# Substitutions in a nanobody directed at a putative transcriptional regulator from Actinomycetes

A tryptophan, the only one in the target sequence, lay in a loop flanked by helices at the site examined here. The target was a putative transcriptional regulator from Actinomycetes, possibly a single domain of it, and the binder was a 120-residue nanobody (VHH). All structures and binding effects were model predictions, and experiments might show otherwise.

Target sequence: MRNEVRRLRTEQGWTQVQFAEALGVSRQTVNALETGKYDPSLPLAFRISHLFSIPLETIFFPGEHDSPPTGGKR

Starting nanobody: QVQLQESGGGLVQPGGSLRLSCAASGFTFSENIMNWVRQAPEKGLEWVSAISAGYGQTYYKDSVKGRFTVSRDNAKNTLYLQMNSLKPEDAAQYYCAKAGGGRFDGFAYRGQGTQVTVSS

Predicted structure:
């Protein structure tokens, strides 16, 4: 899923490790999210939306129709 | 021009409390994510906490979660960090910080910092 997470994180000067810690996920999860290989859970997507104080749909663009990554959940 | 000024540091015993303040000017404070970062003698710059703009959601490094509380007063352009149950490992120079200037190499705008010392 195309998204703006890497741009938003780097604009704040956060490393992937710091960002992962704030969100309660692993750094691997952050990296997979930023490369578009992982679709976030709804709670994680809202935590990101609230962190940056912008609507969810301005961060994540599911109109590119990628399925969740292999083994992903819904 | 962006100006940030930290205050409220001091010497406390383990288990003690301090409240840090950061006075901000030169930008629209209420529209910016604000951060607390710290630097200990044996560590590089370490992110501690953030508070979002609009909703005021708070975010913490795991080691301080439950002990520290970040808050903001947008009418006074002031960021706060309430630090409870302080430990020796919390001793550091504390800075408030924001991103900006089209740069992404850390927290580009910081004040001079305020020293927190925790000693038995």
């Amino acid at each position: 899923m195309r998204n703006e997470v890497r741009r938003l994180r780097t604009e704040q000067g956060w490393t992937q490790v710091q960002f992962a810690e704030a969100l309660g996920v692993s750094r691997q999860t952050v990296n997979a999210l930023e490369t578009g290989k992982y679709d976030p859970s709804l709670p994680l997507a809202f935590r990101i939306s609230h962190l940056f104080s912008i609507p969810l749909e301005t961060i994540f663009f599911p109109g590119e129709h990628d399925s969740p990554p292999t083994g992903g959940k819904r | 021009q962006v100006q940030l000024q930290e205050s409220g540091g001091g010497l406390v015993q383990p288990g003690g409390s301090l409240r840090l303040s950061c006075a901000a000017s030169g930008f629209t404070f209420s529209e910016n994510i604000m951060n607390w970062v710290r630097q200990a003698p044996e560590k590089g710059l370490e992110w501690v906490s953030a508070i979002s703009a609009g909703y005021g959601q708070t975010y913490y490094k795991d080691s301080v979660k439950g002990r520290f509380t970040v808050s903001r007063d947008n009418a006074k352009n002031t960021l706060y960090l309430q630090m409870n149950s302080l430990k020796p490992e919390d001793a550091a120079q504390y800075y408030c910080a924001k991103a900006g200037g089209g740069r992404f190499d850390g927290f580009a705008y910081r004040g001079q910092g305020t020293q927190v010392t925790v000693s038995s």

Residues were numbered sequentially along each chain, rather than by an antibody scheme. All substitutions were in the binder, and target residues are identified as such. Each variant was built on and compared with the baseline, the best design up to that point, which changed only where stated.

1. F104→E/D105→G altered adjacent CDR3 residues whose original contacts could not be assigned, because the starting design had no reliable placement on the target. The pair was predicted to boost affinity greatly and was carried forward as the baseline. E104 formed a salt bridge with target R9 and lay against target W14 and T15, while G105 made a main-chain hydrogen bond to the backbone of target G13. Charge pairing and the flexibility of glycine plausibly let CDR3 settle along this loop, although the two contributions were not separated.

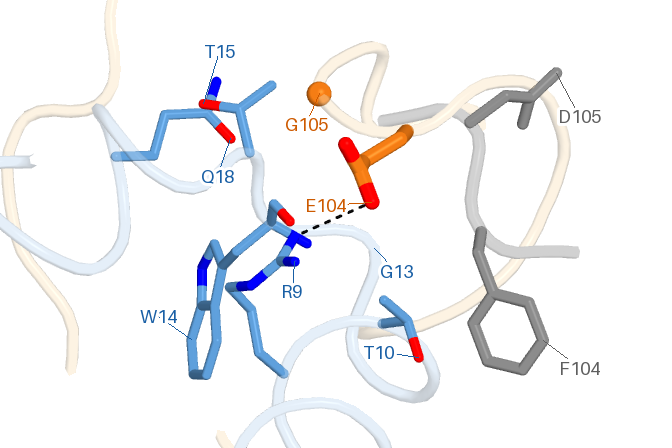
F104→E/D105→G near target R9, G13, W14 and T15, with the old binder laid onto the new pose, old side chains in gray, new in orange and target residues in blue. Each close-up shows one of several predicted models, with close polar atoms joined by dashes; the discussion ignores those that don't recur across predictions.

2. N35→L/F107→H replaced a CDR1 asparagine that hydrogen-bonded to target W14 and a CDR3 phenylalanine that rested on target W14 and Q18. Against the baseline, its predicted binding was judged far worse. No dependable complex was obtained. Leucine cannot make a side-chain hydrogen bond, and histidine is smaller and more polar than phenylalanine, so either could have disturbed the fit around the tryptophan.

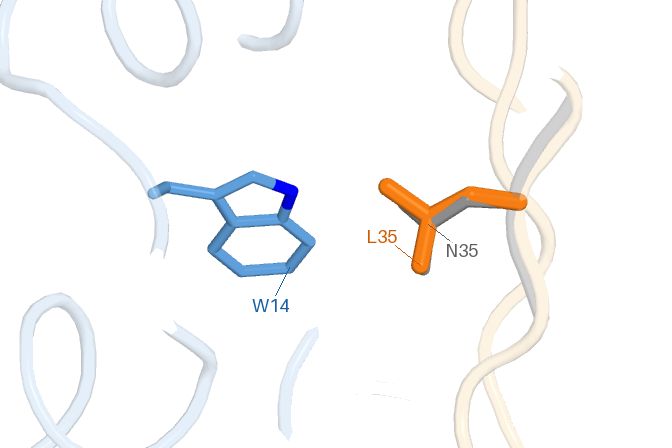
N35→L beside target W14, with the variant laid onto the earlier pose.

3. G54→N/Y59→M changed two CDR2 residues. G54 had a backbone hydrogen bond to target S53, while Y59 packed against target A22, R47 and L51 and hydrogen-bonded to the backbone of the latter two. In the predictions, this binder underperformed the baseline by a wide margin. N54 kept the bond and added packing on target S53, whereas M59 touched target W14, A22 and L51 without hydrogen bonding. Elsewhere, binder W47 and F107 lost contact with target E21 and Q18, respectively, and binder D62 approached the like-charged target E21. Loss of the tyrosine anchor may have let the interface shift.

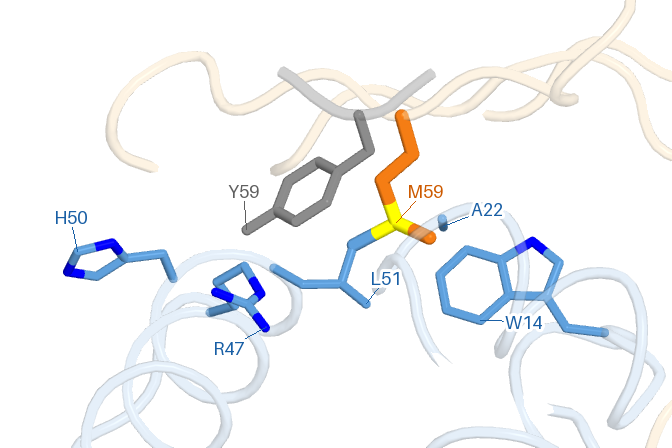
Y59→M with target W14, A22, R47, H50 and L51.

4. I33→L/F107→V altered a CDR1 isoleucine nestled among target Q12, W14, L51 and F52, along with the ring that met target W14 and Q18. Placed in the baseline, the pair shifted computed binding very unfavorably. The binder could no longer be positioned with confidence. Leucine branches differently from isoleucine and valine lacks the reach of phenylalanine, suggesting that hydrophobicity without a matching shape was insufficient.

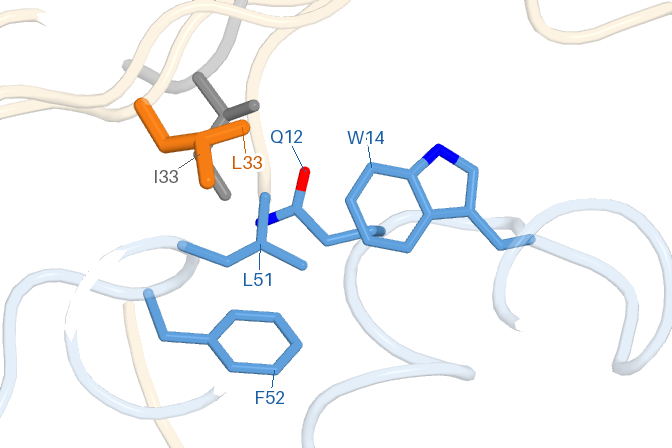
I33→L among target Q12, W14, L51 and F52.

5. I33→W/E104→T changed the same isoleucine and the CDR3 glutamate that paired with target R9. In the model, this rendered the binder much less sticky toward the target. No credible pose emerged. Tryptophan may have been too large for the space at position 33, and neutral threonine could not have supplied the salt bridge.

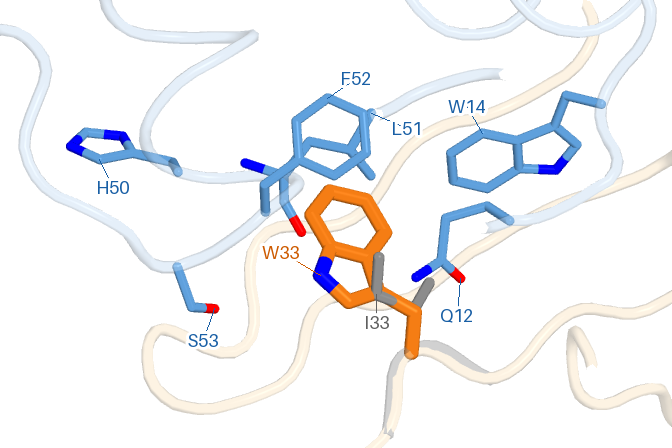
I33→W near target Q12, W14, L51 and F52, with the variant laid onto the earlier pose.

6. A99→Y/G100→T enlarged two CDR3 residues, of which A99 lay against target Q12 and G100 grazed target E11 and Q12. With both substitutions made, recognition of the target was expected to deteriorate severely. The binding arrangement was too uncertain for contacts to be read. One possibility was that this stretch ran too near the end of the target helix to accept more bulk.

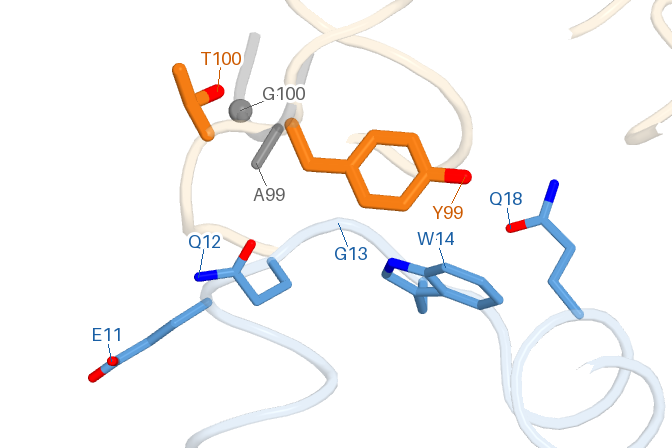
A99→Y/G100→T near target E11, Q12, G13, W14 and Q18.

7. G54→R/G100→L added side chains to the CDR2 glycine bonded to target S53 and the CDR3 glycine beside target E11 and Q12. The pair was predicted to compromise affinity heavily. R54 touched target S53 without the backbone hydrogen bond, and L100 only brushed target Q12. Binder E104 also lost its salt bridge to target R9, and binder Y59 its packing on target R47, suggesting that the added bulk had displaced neighboring parts of the loops.

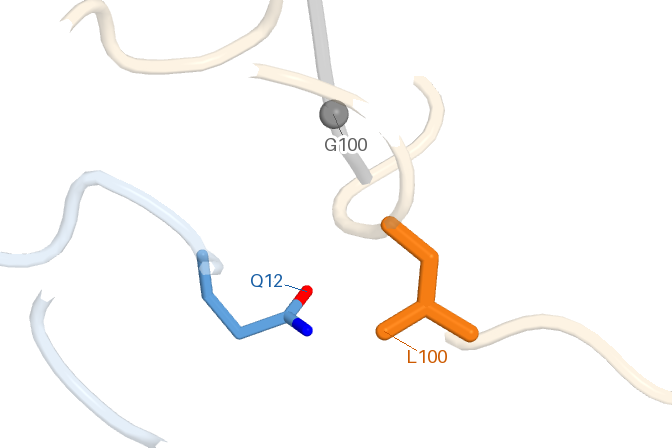
G100→L beside target Q12, with the old binder laid onto the new pose.

8. E31→D/G54→Y shortened a CDR1 residue with no stable target contact and replaced the glycine bonded to target S53. Compared with the baseline, its modelled binding was judged worse. D31 likewise made no lasting contact, Y54 retained the backbone bond and packed against target S53, and binder Y55 gained contact with target H50. These contacts did not explain the decline.

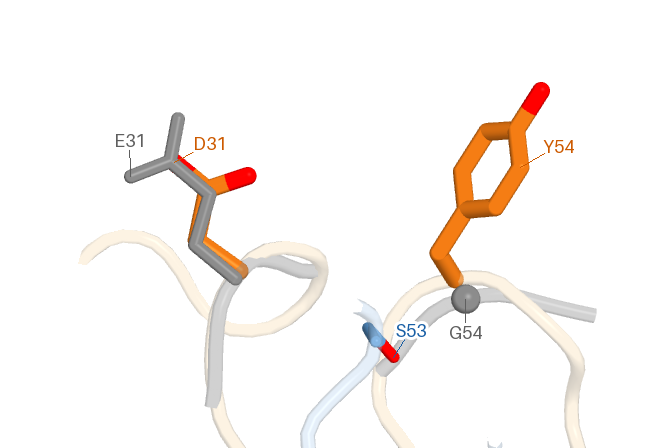
G54→Y/E31→D with target S53.

9. T58→N/G100→Y changed two residues with only glancing contacts, T58 in CDR2 with target R47 and G100 with target E11 and Q12. On assessment, the binder fell far short of the baseline in predicted binding. N58 had no consistent partner, while Y100 formed a hydrogen bond to target Q12, backbone to backbone. The contacts offered little explanation, although replacing glycine might have restricted the shape of CDR3.

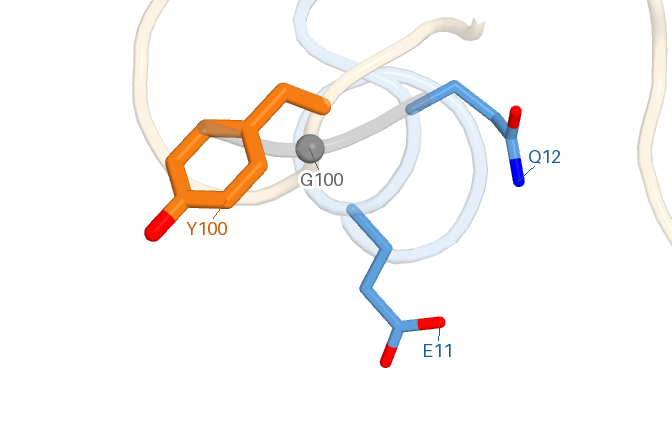
G100→Y beside target E11 and Q12.

10. Y59→F/F107→L removed the hydroxyl from the tyrosine bonded to the backbone of target R47 and L51, and replaced the ring lying on target W14 and Q18. Introduced into the baseline, the pair produced a large unfavorable shift in computed binding. F59 still touched target A22 and L51 but made neither hydrogen bond. L107 packed against target G13 and W14, with a backbone bond to the former, and no longer reached target Q18. Binder I33 and S52 lost contact with target L51, and the E104 salt bridge disappeared. These conservative changes therefore appeared to loosen the interface well beyond their own positions.

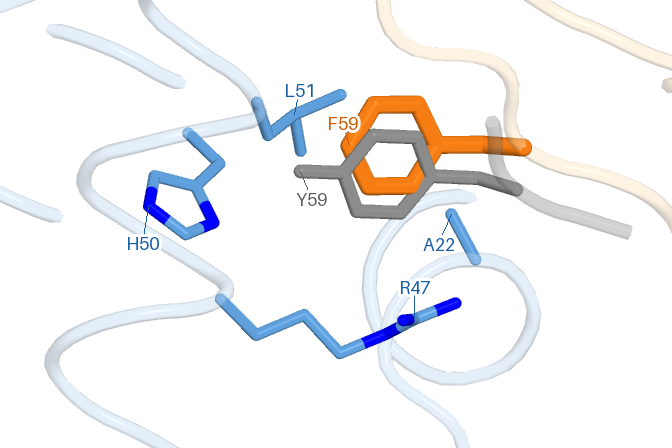
Y59→F with target A22, R47, H50 and L51.

11. S52→R/Y59→I altered a CDR2 serine resting on target L51 and the tyrosine spanning target A22, R47 and L51. The substitutions were predicted to leave the binder far less adherent to the target. No trustworthy placement was found. A long, charged arginine probably suited the space beside the target leucine poorly, and isoleucine could not reproduce the hydrogen bonds of tyrosine.

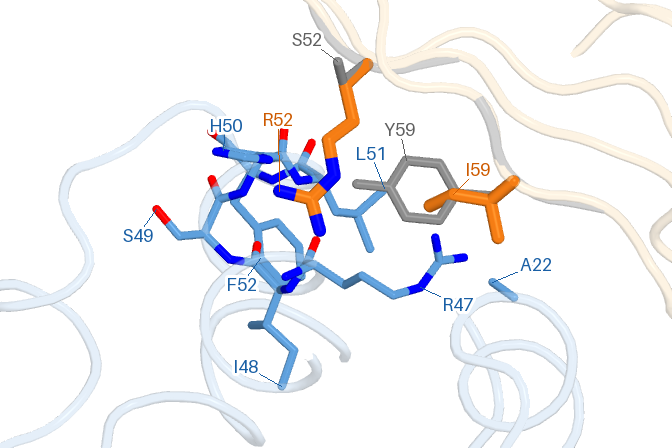
Y59→I/S52→R near target A22, R47, H50 and L51, with the variant laid onto the earlier pose.

12. I33→M/F107→P exchanged two hydrophobic residues that both contacted target W14, one from CDR1 and one from CDR3. With these in place, target recognition was expected to decline sharply. The model did not settle on a convincing complex. Flexible methionine may have filled the isoleucine site less well, while proline both removed an aromatic surface and constrained the backbone.

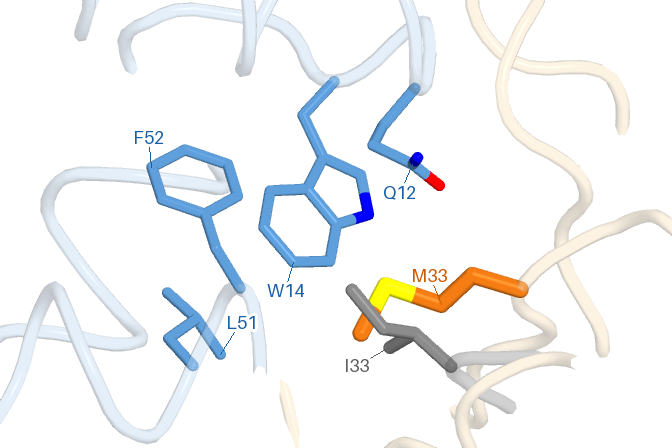
I33→M among target Q12, W14, L51 and F52.

13. I33→Y/G54→H put rings in place of the isoleucine among target Q12, W14, L51 and F52 and the glycine bonded to target S53. The pair greatly compromised predicted affinity. The pose became uncertain. Crowding at position 33 was plausible, as with tryptophan, but a contribution from H54 could not be excluded.

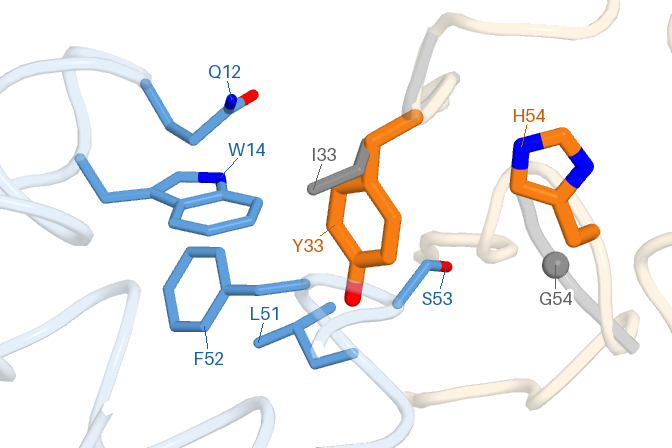
I33→Y/G54→H near target Q12, W14, L51, F52 and S53, with the variant laid onto the earlier pose.

14. S52→R/F107→S enlarged the residue against target L51 and shrank the one against target W14 and Q18. Relative to the baseline, its computed binding was rated much poorer. No well-supported binding geometry resulted. Arginine had also accompanied loss of the pose in variant 11, but stripping the phenyl ring away from the target tryptophan was an equally reasonable cause.

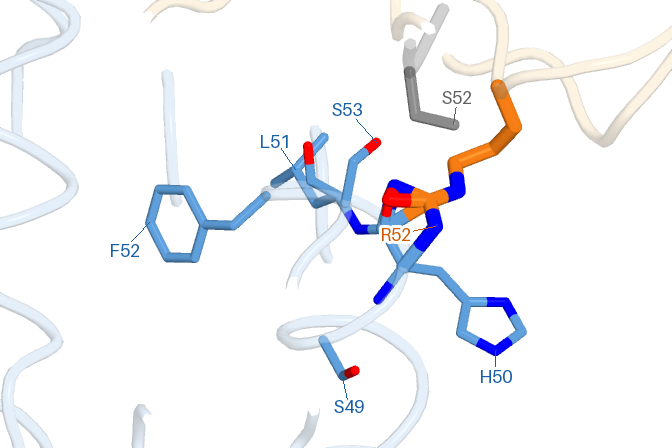
S52→R near target S49, H50, L51, F52 and S53.

15. E31→D/A99→G shortened the CDR1 glutamate that lacked a steady partner and removed the CDR3 methyl group at a position touching target Q12. In the predictions, this binder outperformed the baseline, and both substitutions were carried forward. D31 still had no stable contact, and G99 only skimmed target E11 and Q12. The neighboring G100, however, now hydrogen-bonded through its backbone to the backbones of both target residues. Glycine at 99 may have allowed a closer approach, although neither substitution was tested alone.

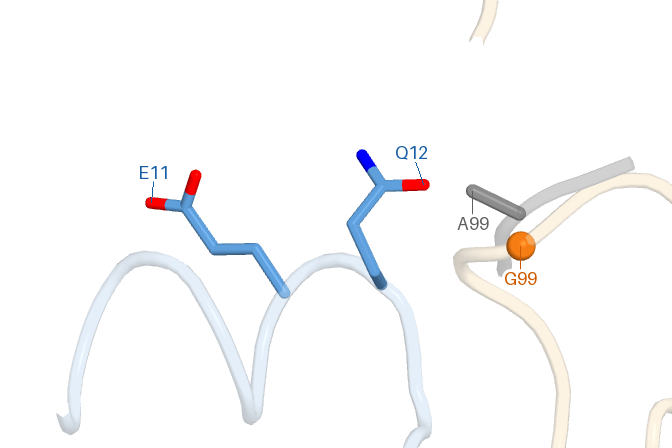
A99→G beside target E11 and Q12.

16. I33→L/G100→K changed the isoleucine contacting target Q12, W14, L51 and F52 and the glycine now bonded to target E11 and Q12. Placed in the new baseline, the pair shifted modelled binding strongly for the worse. L33 retained only target W14 and L51, and K100 kept just a faint contact with target Q12. Binder A53 gained a backbone hydrogen bond to target S53, but the N35 bond to target W14 and the E104 salt bridge to target R9 were lost. Altered packing, a displaced CDR3 or both probably unsettled the grip on the tryptophan loop.

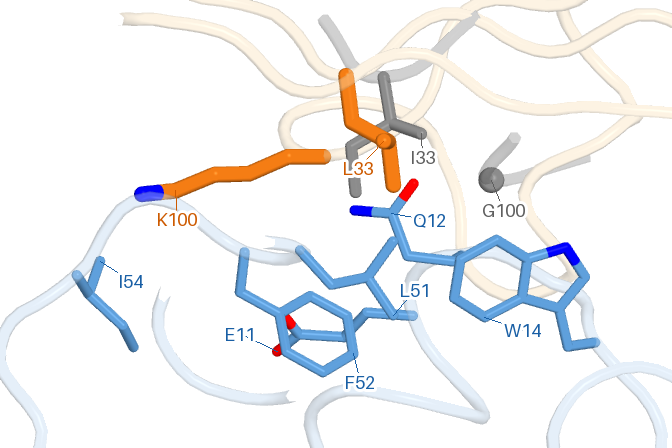
I33→L/G100→K with target E11, Q12, W14, L51 and F52.

17. N35→F/Q57→S replaced the asparagine bonded to target W14 and a CDR2 glutamine that both hydrogen-bonded to and lay against target H50. In the model, the pair made the binder far less sticky toward the target. F35 packed against target W14 without a hydrogen bond, and the shorter S57 scarcely reached target H50. Aromatic contact apparently did not compensate for the lost polar interactions.

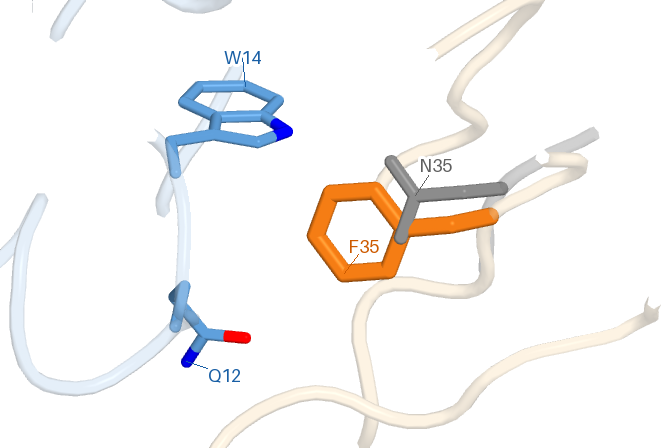
N35→F beside target Q12 and W14.

The best design overall was variant 15, which carried E31→D/A99→G/F104→E/D105→G. Its predicted binding was far better than that of the starting design, and its interface was modelled with moderate confidence.

Final nanobody: QVQLQESGGGLVQPGGSLRLSCAASGFTFSDNIMNWVRQAPEKGLEWVSAISAGYGQTYYKDSVKGRFTVSRDNAKNTLYLQMNSLKPEDAAQYYCAKGGGGREGGFAYRGQGTQVTVSS

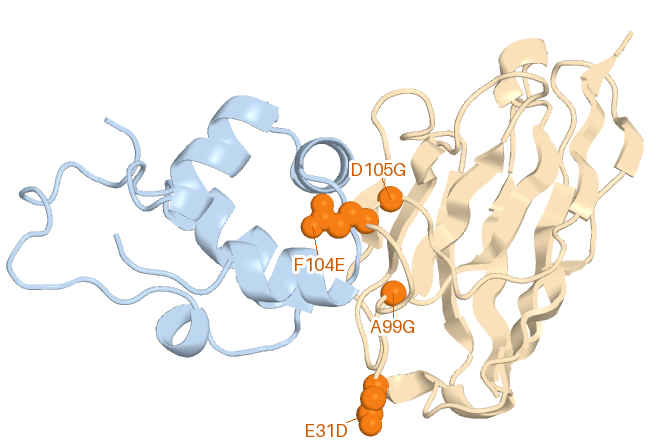
The whole final complex, with the target in pale blue, the binder in pale orange and side chains that differ from the start as orange spheres.

The predictions favored a binder that surrounded target W14 with a β-branched hydrophobe (I33, which also reached target L51 and F52), a small hydrogen-bonding amide (N35) and an aromatic ring (F107). In CDR3, they favored an acid at 104 facing target R9 and glycines at 99, 100 and 105, the last two bonding to the target backbone from E11 to G13. In CDR2, they favored tyrosine at 59 for the backbone of target R47 and L51, a small serine at 52 against target L51, and a glutamine at 57 long enough to reach target H50. The framework added W47 against target Q18, E21 and A22, and a salt bridge from K61 to target E21, although neither position was varied.

The predictions disfavored variants that reshaped or enlarged I33, replaced F107, added bulk at 52, 54, 99 or 100, or gave up the polar interactions at 35, 57, 59 or 104. Because every variant carried two substitutions, these preferences for individual positions remained inferences. Overall, close backbone approach and well-placed polar groups were predicted to serve this target better than larger side chains.